The target is the lead, cadmium, zinc and mercury transporting ATPase from the Terrabacteria group, possibly a single domain of it.

Target sequence: MKKTLKIEGMKCCNCERHAREALEAINGVTVEKVSHDENVAVIDCAEDVSEATLKAAIEEEAGYTFLGVE

Starting antibody Fv, numbered sequentially along each chain: VH: EVQLLESGGGLVQPGGSLRLSCAASGFTFRRVYMSWVRQAPGKGLEWVSAINLGGGLTYYADSVKGRFTISRDNSKNTLYLQMNSLRDEDTAVYYCAKEFEGGEYHAFSDWGQGTLVTVSS VL: DIQMTQSPSSLSASVGDRVTITCQASQDIRYALNWYQQRPGKAPKLLIFEATTLHTGVPSRFSGSGSGTDFTFTISSLQPEDIATYYCQQDMETPDTFGQGTKLEIK

Co-folded model of the target and the binder:
């Protein structure tokens, strides 16, 4: 299932690395792209991966603001 | 003022263990990725290990994988490196290094002065 | 792993000279390139990050340029206190590899 995550606080290409690594550590998540210019991460994730799990990866493990799923 | 103070270095025989500590102050420790970088005598810099904000993700150079364990205690503002099965080639000054606060950039903005680990029979 | 190759390995120059050090990445790292100064017996110090951005408090005689795989570090007018070893480092992906260093001496 493809999801677009809205993320604030990634200000350079290097921030994309941290967000990607945190998301890819979740079982059932594959990262298609992370773009600081568009403020998004595009992922393919298993149905049982919750929005709360995605929020925690972005906020608690990577340190950016999770705004929601589009 | 950012301060990083490494401790725990010393002389140890091959196969031995040491635990390094890095006491941090002057910034919000729990908001910063931390790394260990080492430098053998007369040699260049070698990245060793890194840990993310919560400690859920840890990273290791191939040369230390399975032998070294990075950890952090955000309540004590302290970074650790547990070094097991030490080898002669692990002899180096070990630096504690921090990324920029807030997660905006990944360069090592501040470094400690280092602690010397000597592995010798 | 991304290899970082610095040139030259060592260099002697006179006070006031323009000094140039290059760094080449084995693959495209966009702008994920940092430069550090290490004076003898001291810890490394960040000079430049994101290929071109001077860290706070770094003198303006230091500059960086390049993107992708080819990067340049320049000291516009060498000062006596610039005696150090200089390292480039990529932070595009783990392991965050350093170049082998460039030892700069004043003749």

All structures and binding outcomes here are computed predictions, and none has been measured.

The first mutant, VH Tyr33Trp, is likely on par with the template, which for now is the starting design. In CDR-H1, tyrosine lies against target His18 and hydrogen-bonds to the backbone of target Glu61. Tryptophan keeps the His18 contact but loses the bond, while neighboring contacts rearrange. An aromatic face seems sufficient here, with or without the hydroxyl.

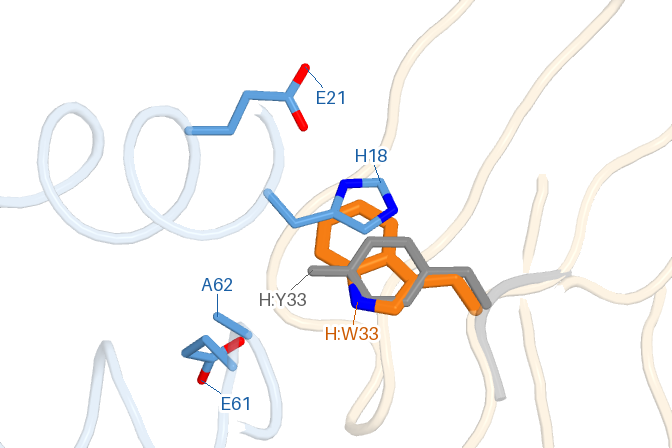
VH Tyr33Trp near target His18, Glu21, Glu61 and Ala62, with the old side chain gray, the new one orange and target residues blue. Dashes in these pictures mark polar contacts in a single prediction; the text goes by what most predictions agree on, which may be fewer bonds.

Next comes VL Glu93Thr, which leaves predicted binding unaffected. This CDR-L3 position only grazes target Arg17, before and after. Opposite charges might look like a useful pair, but the glutamate forms no salt bridge, so there is probably little to lose.

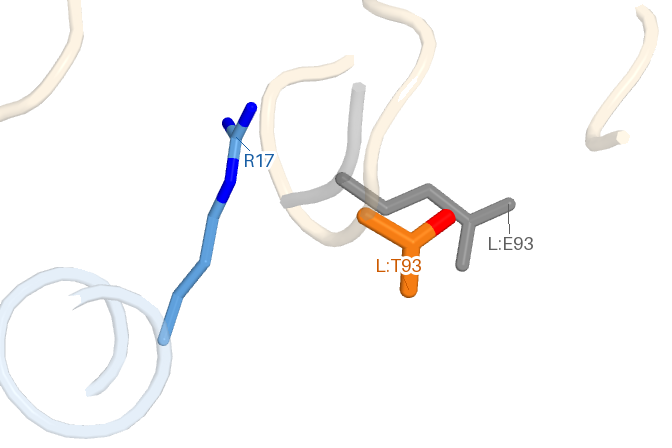
VL Glu93Thr beside target Arg17.

In this binder, VH Tyr59Asn does not alter modelled binding. The CDR-H2 tyrosine rests on target Glu21 and hydrogen-bonds to it, whereas the shorter asparagine hardly reaches it. VL Thr94 picks up a hydrogen bond to that same glutamate, which may compensate.

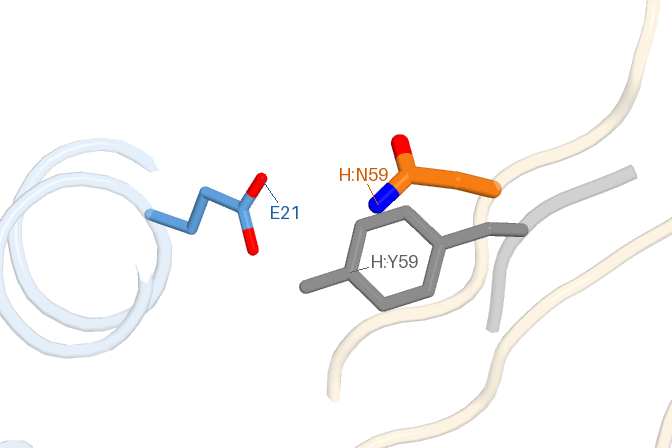
VH Tyr59Asn beside target Glu21.

With VL Glu93Ser, predicted affinity stays put. Serine, like glutamate and threonine, makes only glancing contact with target Arg17, and a new contact between VL Tyr31 and target Cys13 brings no evident benefit. Position 93 appears to lie at the rim of the interface.

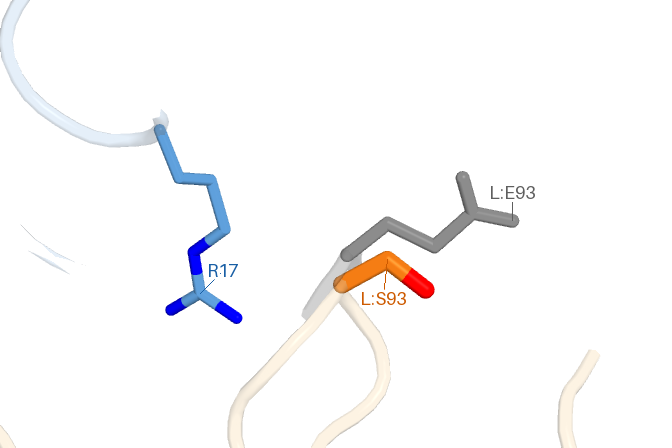
VL Glu93Ser beside target Arg17.

VH Asn52His seems inconsequential for predicted binding. This CDR-H2 asparagine hydrogen-bonds to both the backbone and the side chain of target Glu61. Histidine instead leans on target His18 and bonds to target Glu21, while the backbone of VH Gly54 takes up a bond to Glu61. One polar network apparently substitutes for another.

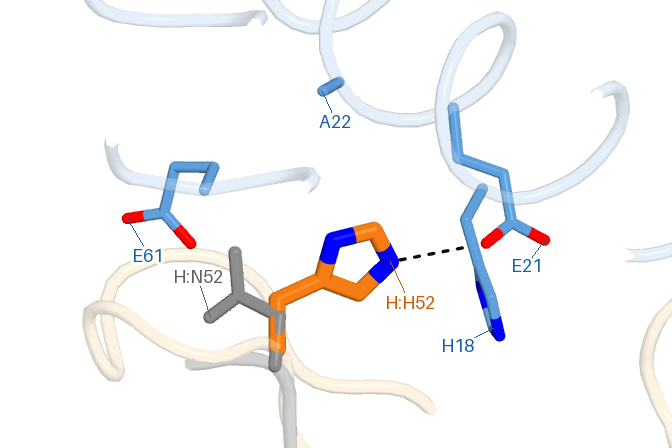
VH Asn52His among target His18, Glu21, Ala22 and Glu61.

VL Asp91Tyr likely binds about as well as the template. The CDR-L3 aspartate's hydrogen bond to target Asn14 disappears, but the backbone bond to target Arg17 survives the change of side chain. The VH Gly103 backbone now bonds to Asn14, and VH His106 trades target His18 for Arg17, so gains plausibly offset losses.

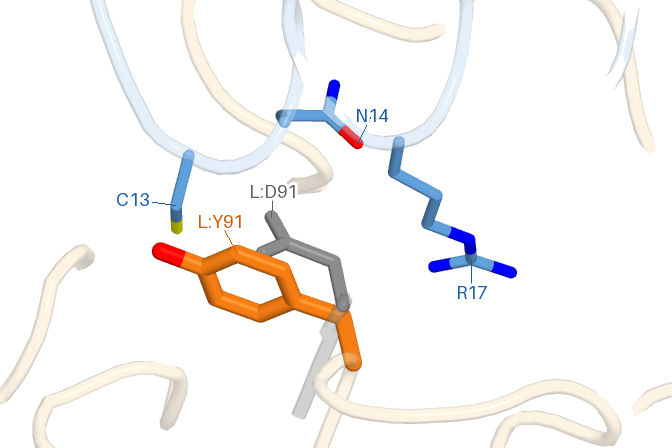
VL Asp91Tyr near target Cys13, Asn14 and Arg17.

The next replacement is VH Glu99Pro, and computed binding is unaffected by it. The CDR-H3 glutamate hydrogen-bonds to target His18, while proline has no lasting contact with the target. That bond looks dispensable, perhaps because burying a carboxylate costs about as much as the bond returns. Nothing so far is carried forward.

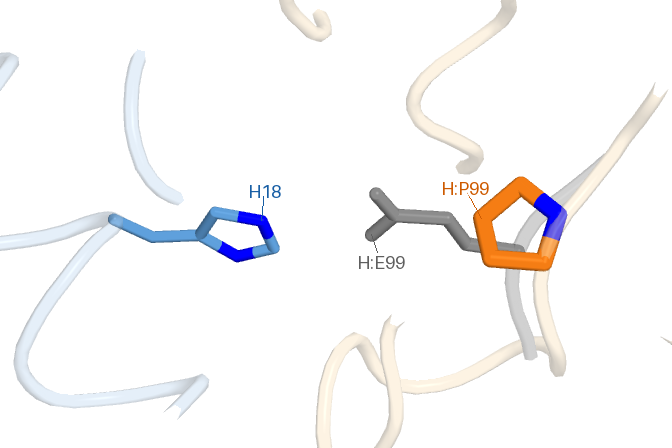
VH Glu99Pro near target His18.

VH Leu57Val greatly boosts predicted binding. In CDR-H2, leucine spreads across target Glu21, Ala22 and Ala25 on a helix, whereas the shorter valine touches only Glu21. The larger change is next door: the backbone of VH Gly54 now hydrogen-bonds to target Glu60 and Glu61, and that of VH Gly55 to Glu61.

A smaller side chain probably lets this glycine-rich loop settle around the target's carboxylate. That seems to outweigh the hydrogen bonds lost by VH Tyr33, Glu99 and Gly103. This mutant becomes the template.

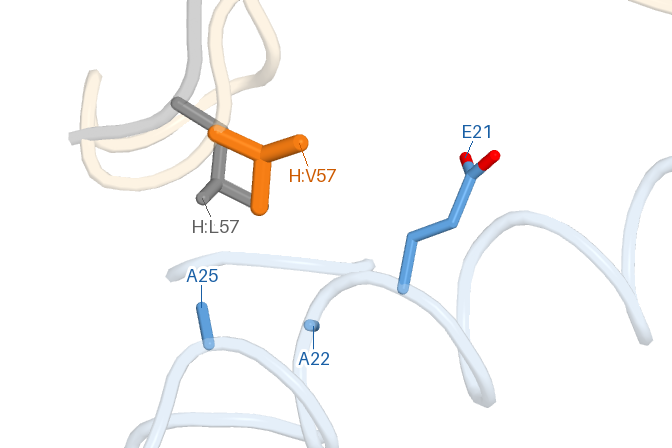
VH Leu57Val against target Glu21, Ala22 and Ala25.

With VL Asp96Tyr, affinity is expected to increase. This CDR-L3 aspartate forms a salt bridge with target Arg17 in the starting design, but has no persistent contact in the current template. Tyrosine only brushes Arg17, and a bond from VH Gly54 to target Glu61 is lost, so the contacts do not readily explain the gain. Removing an unpaired charge may help. The replacement joins VH Val57 in the template.

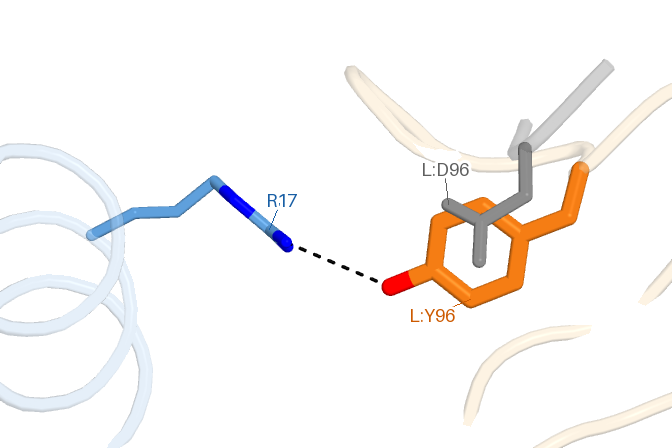
VL Asp96Tyr beside target Arg17.

VH Asn52Ser appears strongly unfavorable to predicted binding. Serine still touches and hydrogen-bonds to the side chain of target Glu61, but gives up asparagine's bond to its backbone. New bonds to Glu61 from VH Tyr33, Leu53 and Gly54 do not rescue it. The geometry of the asparagine amide, which engages both parts of Glu61 at once, may matter more than how many bonds surround it.

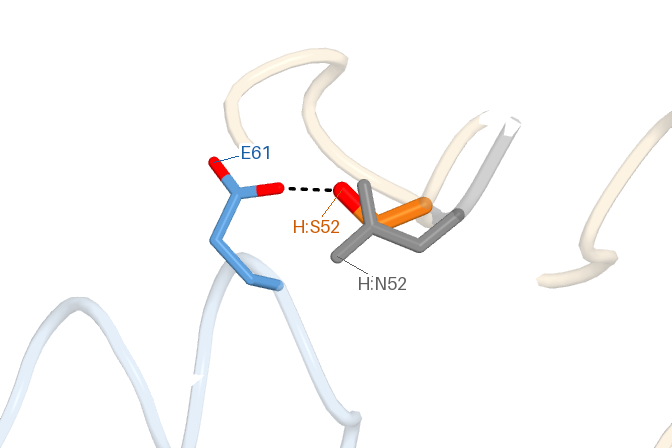
VH Asn52Ser beside target Glu61.

VH Asn52Ile is likely a far poorer binder than the template. Isoleucine rests against target Glu61 but has no polar group to offer it. The antibody shifts on the target, and the backbone bond between VH Gly54 and target Glu60 breaks.

Together, the variants suggest that position 52 needs a polar side chain with enough reach to bridge target groups. Histidine finds alternative partners, although it is tested only in the starting design.

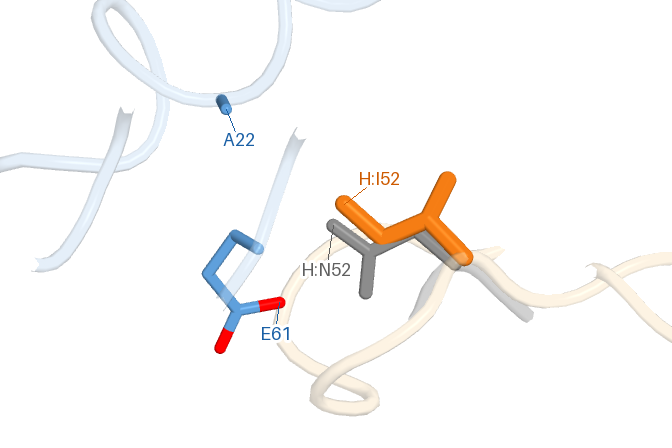
VH Asn52Ile near target Ala22 and Glu61.

Next is VH Gly56Asp, which diminishes modelled binding. In the template, this CDR-H2 glycine hydrogen-bonds to target Glu61 through its backbone. Aspartate keeps that bond and adds some packing, but places a negative charge next to the glutamate. Repulsion may contribute, as may the burden of any side chain in a closely fitted loop.

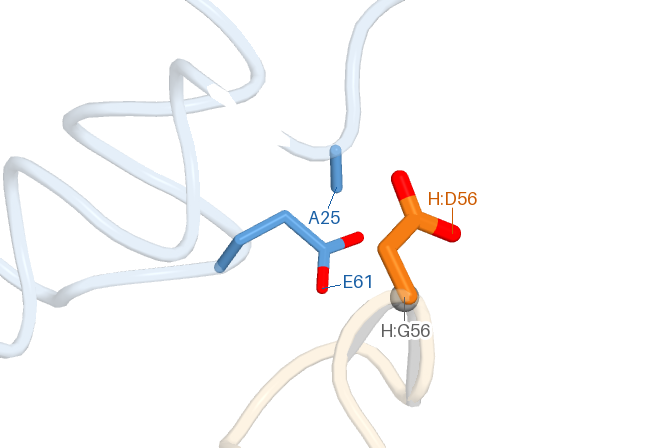
VH Gly56Asp near target Ala25 and Glu61.

VH His106Ser improves predicted binding. In the template, this CDR-H3 histidine lies against target His18 and hydrogen-bonds to it and to target Arg17. Serine lets go of His18, keeps a bond to Arg17 and adds one to target Asn14.

The bond to Asn14 from the VH Glu104 backbone gives way to one from VH Gly103, and the backbones of VH Leu53 and Gly54 gain bonds to target Glu61. A small hydroxyl side chain may let both loops seat better than the bulky ring allows. The template now includes VH Ser106.

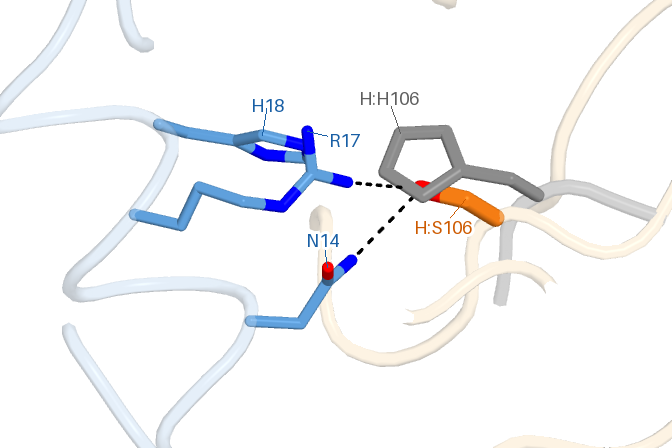
VH His106Ser among target Asn14, Arg17 and His18.

With VH Glu104Lys, predicted affinity decreases. The CDR-H3 glutamate lies against Lys11 and Cys12 in a target loop, and lysine retains only the Cys12 contact. Although the starting design's salt bridge to Lys11 is absent from this template, a negative charge probably still suits that neighbor better than a positive one.

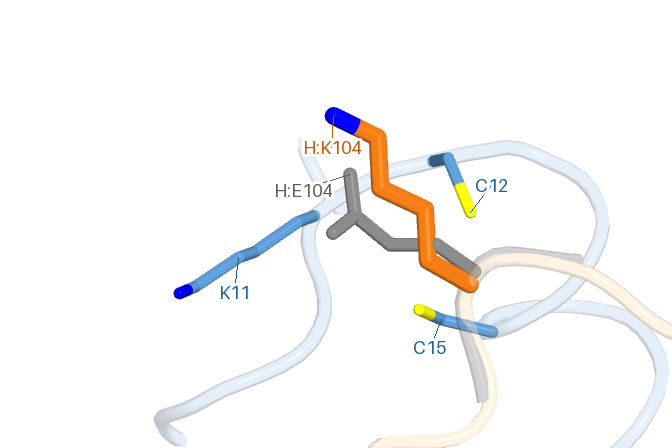
VH Glu104Lys near target Lys11, Cys12 and Cys15.

The reversion VL Tyr96Asp seems very unfavorable to computed binding. In the current template, the tyrosine both packs against target Arg17 and hydrogen-bonds to it. Aspartate makes no stable contact, and the backbone bond from VL Met92 to Arg17 also goes, as does the contact between VH Glu104 and target Cys12.

An aromatic ring offers arginine a broad surface, which apparently serves better than an opposite charge that fails to reach it. This agrees with the earlier replacement in the other direction.

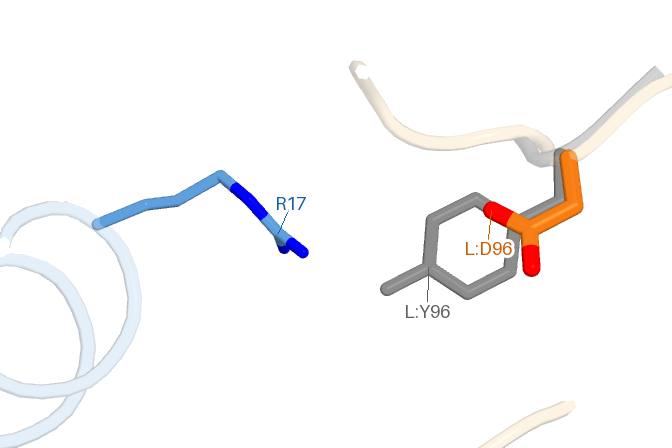
VL Tyr96Asp beside target Arg17.

VH Gly56Asn is likely a poorer binder than the template. Asparagine keeps the backbone bond to target Glu61, packs against that residue and adds a bond to the backbone of target Ala22. However, VH Asn52 loses its hydrogen bonds to Glu61.

Since neutral asparagine and charged aspartate both fare worse, repulsion cannot be the whole explanation at position 56. The loop more likely depends on glycine's small size or backbone freedom.

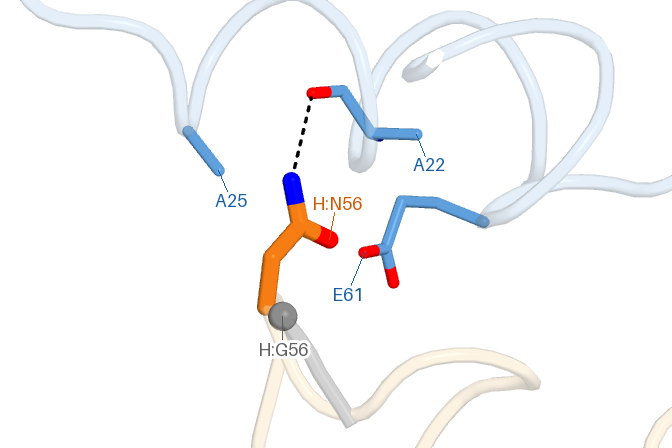
VH Gly56Asn near target Ala22, Ala25 and Glu61.

With VL Thr53Arg, predicted binding is unchanged. Neither threonine nor arginine at this CDR-L2 position keeps any contact with the target, so the added charge presumably has nothing to act on. The template stays as it is.

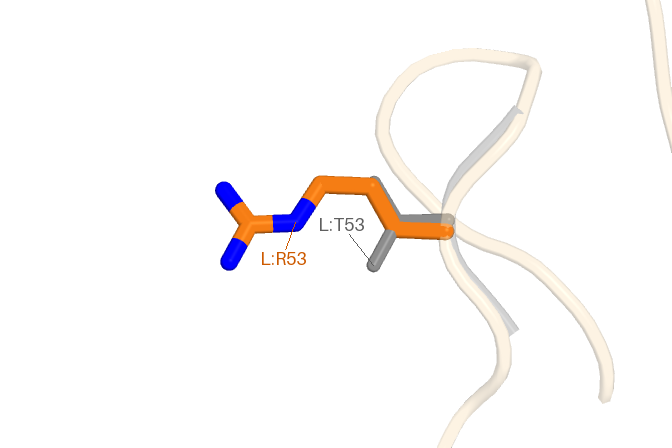
VL Thr53Arg, with no target residue close enough to be drawn.

The best design overall carries VH Leu57Val + VH His106Ser + VL Asp96Tyr. It is predicted to bind far better than the starting design, and its interface is modelled with confidence.

Final sequence: VH: EVQLLESGGGLVQPGGSLRLSCAASGFTFRRVYMSWVRQAPGKGLEWVSAINLGGGVTYYADSVKGRFTISRDNSKNTLYLQMNSLRDEDTAVYYCAKEFEGGEYSAFSDWGQGTLVTVSS VL: DIQMTQSPSSLSASVGDRVTITCQASQDIRYALNWYQQRPGKAPKLLIFEATTLHTGVPSRFSGSGSGTDFTFTISSLQPEDIATYYCQQDMETPYTFGQGTKLEIK

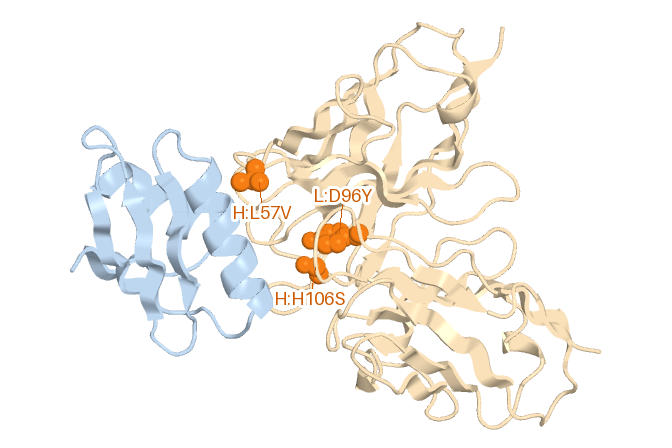
The whole final complex, with the target pale blue, the binder pale orange and side chains that differ from the start as orange spheres.

The predictions favor a binder that grips this target in two places. The first is target Glu60 and Glu61, held by the backbone of VH residues 53 to 56 and, at Glu61, by the amide of VH Asn52. This site does best with asparagine at VH 52, glycine at VH 56 and a compact valine at VH 57, which seems to leave the loop room to approach.

The second is target Asn14 and Arg17. Here the predictions favor a small hydroxyl side chain at VH 106 and a tyrosine at VL 96 that can both cover the arginine and hydrogen-bond to it. Beside target Lys11, glutamate is preferred to lysine at VH 104.

Elsewhere there is more freedom, at least in the templates tested. Either tyrosine or tryptophan at VH 33 covers target His18, and the replacements at VH 59, VH 99, VL 53, VL 91 and VL 93 make little predicted difference.

The choices to avoid are serine or isoleucine at VH 52, aspartate or asparagine at VH 56, a positive charge at VH 104 and a return to aspartate at VL 96. Extra contacts alone are a poor guide, since the predictions appear to reward side chains that let the loops fit closely around target Glu61 and Arg17.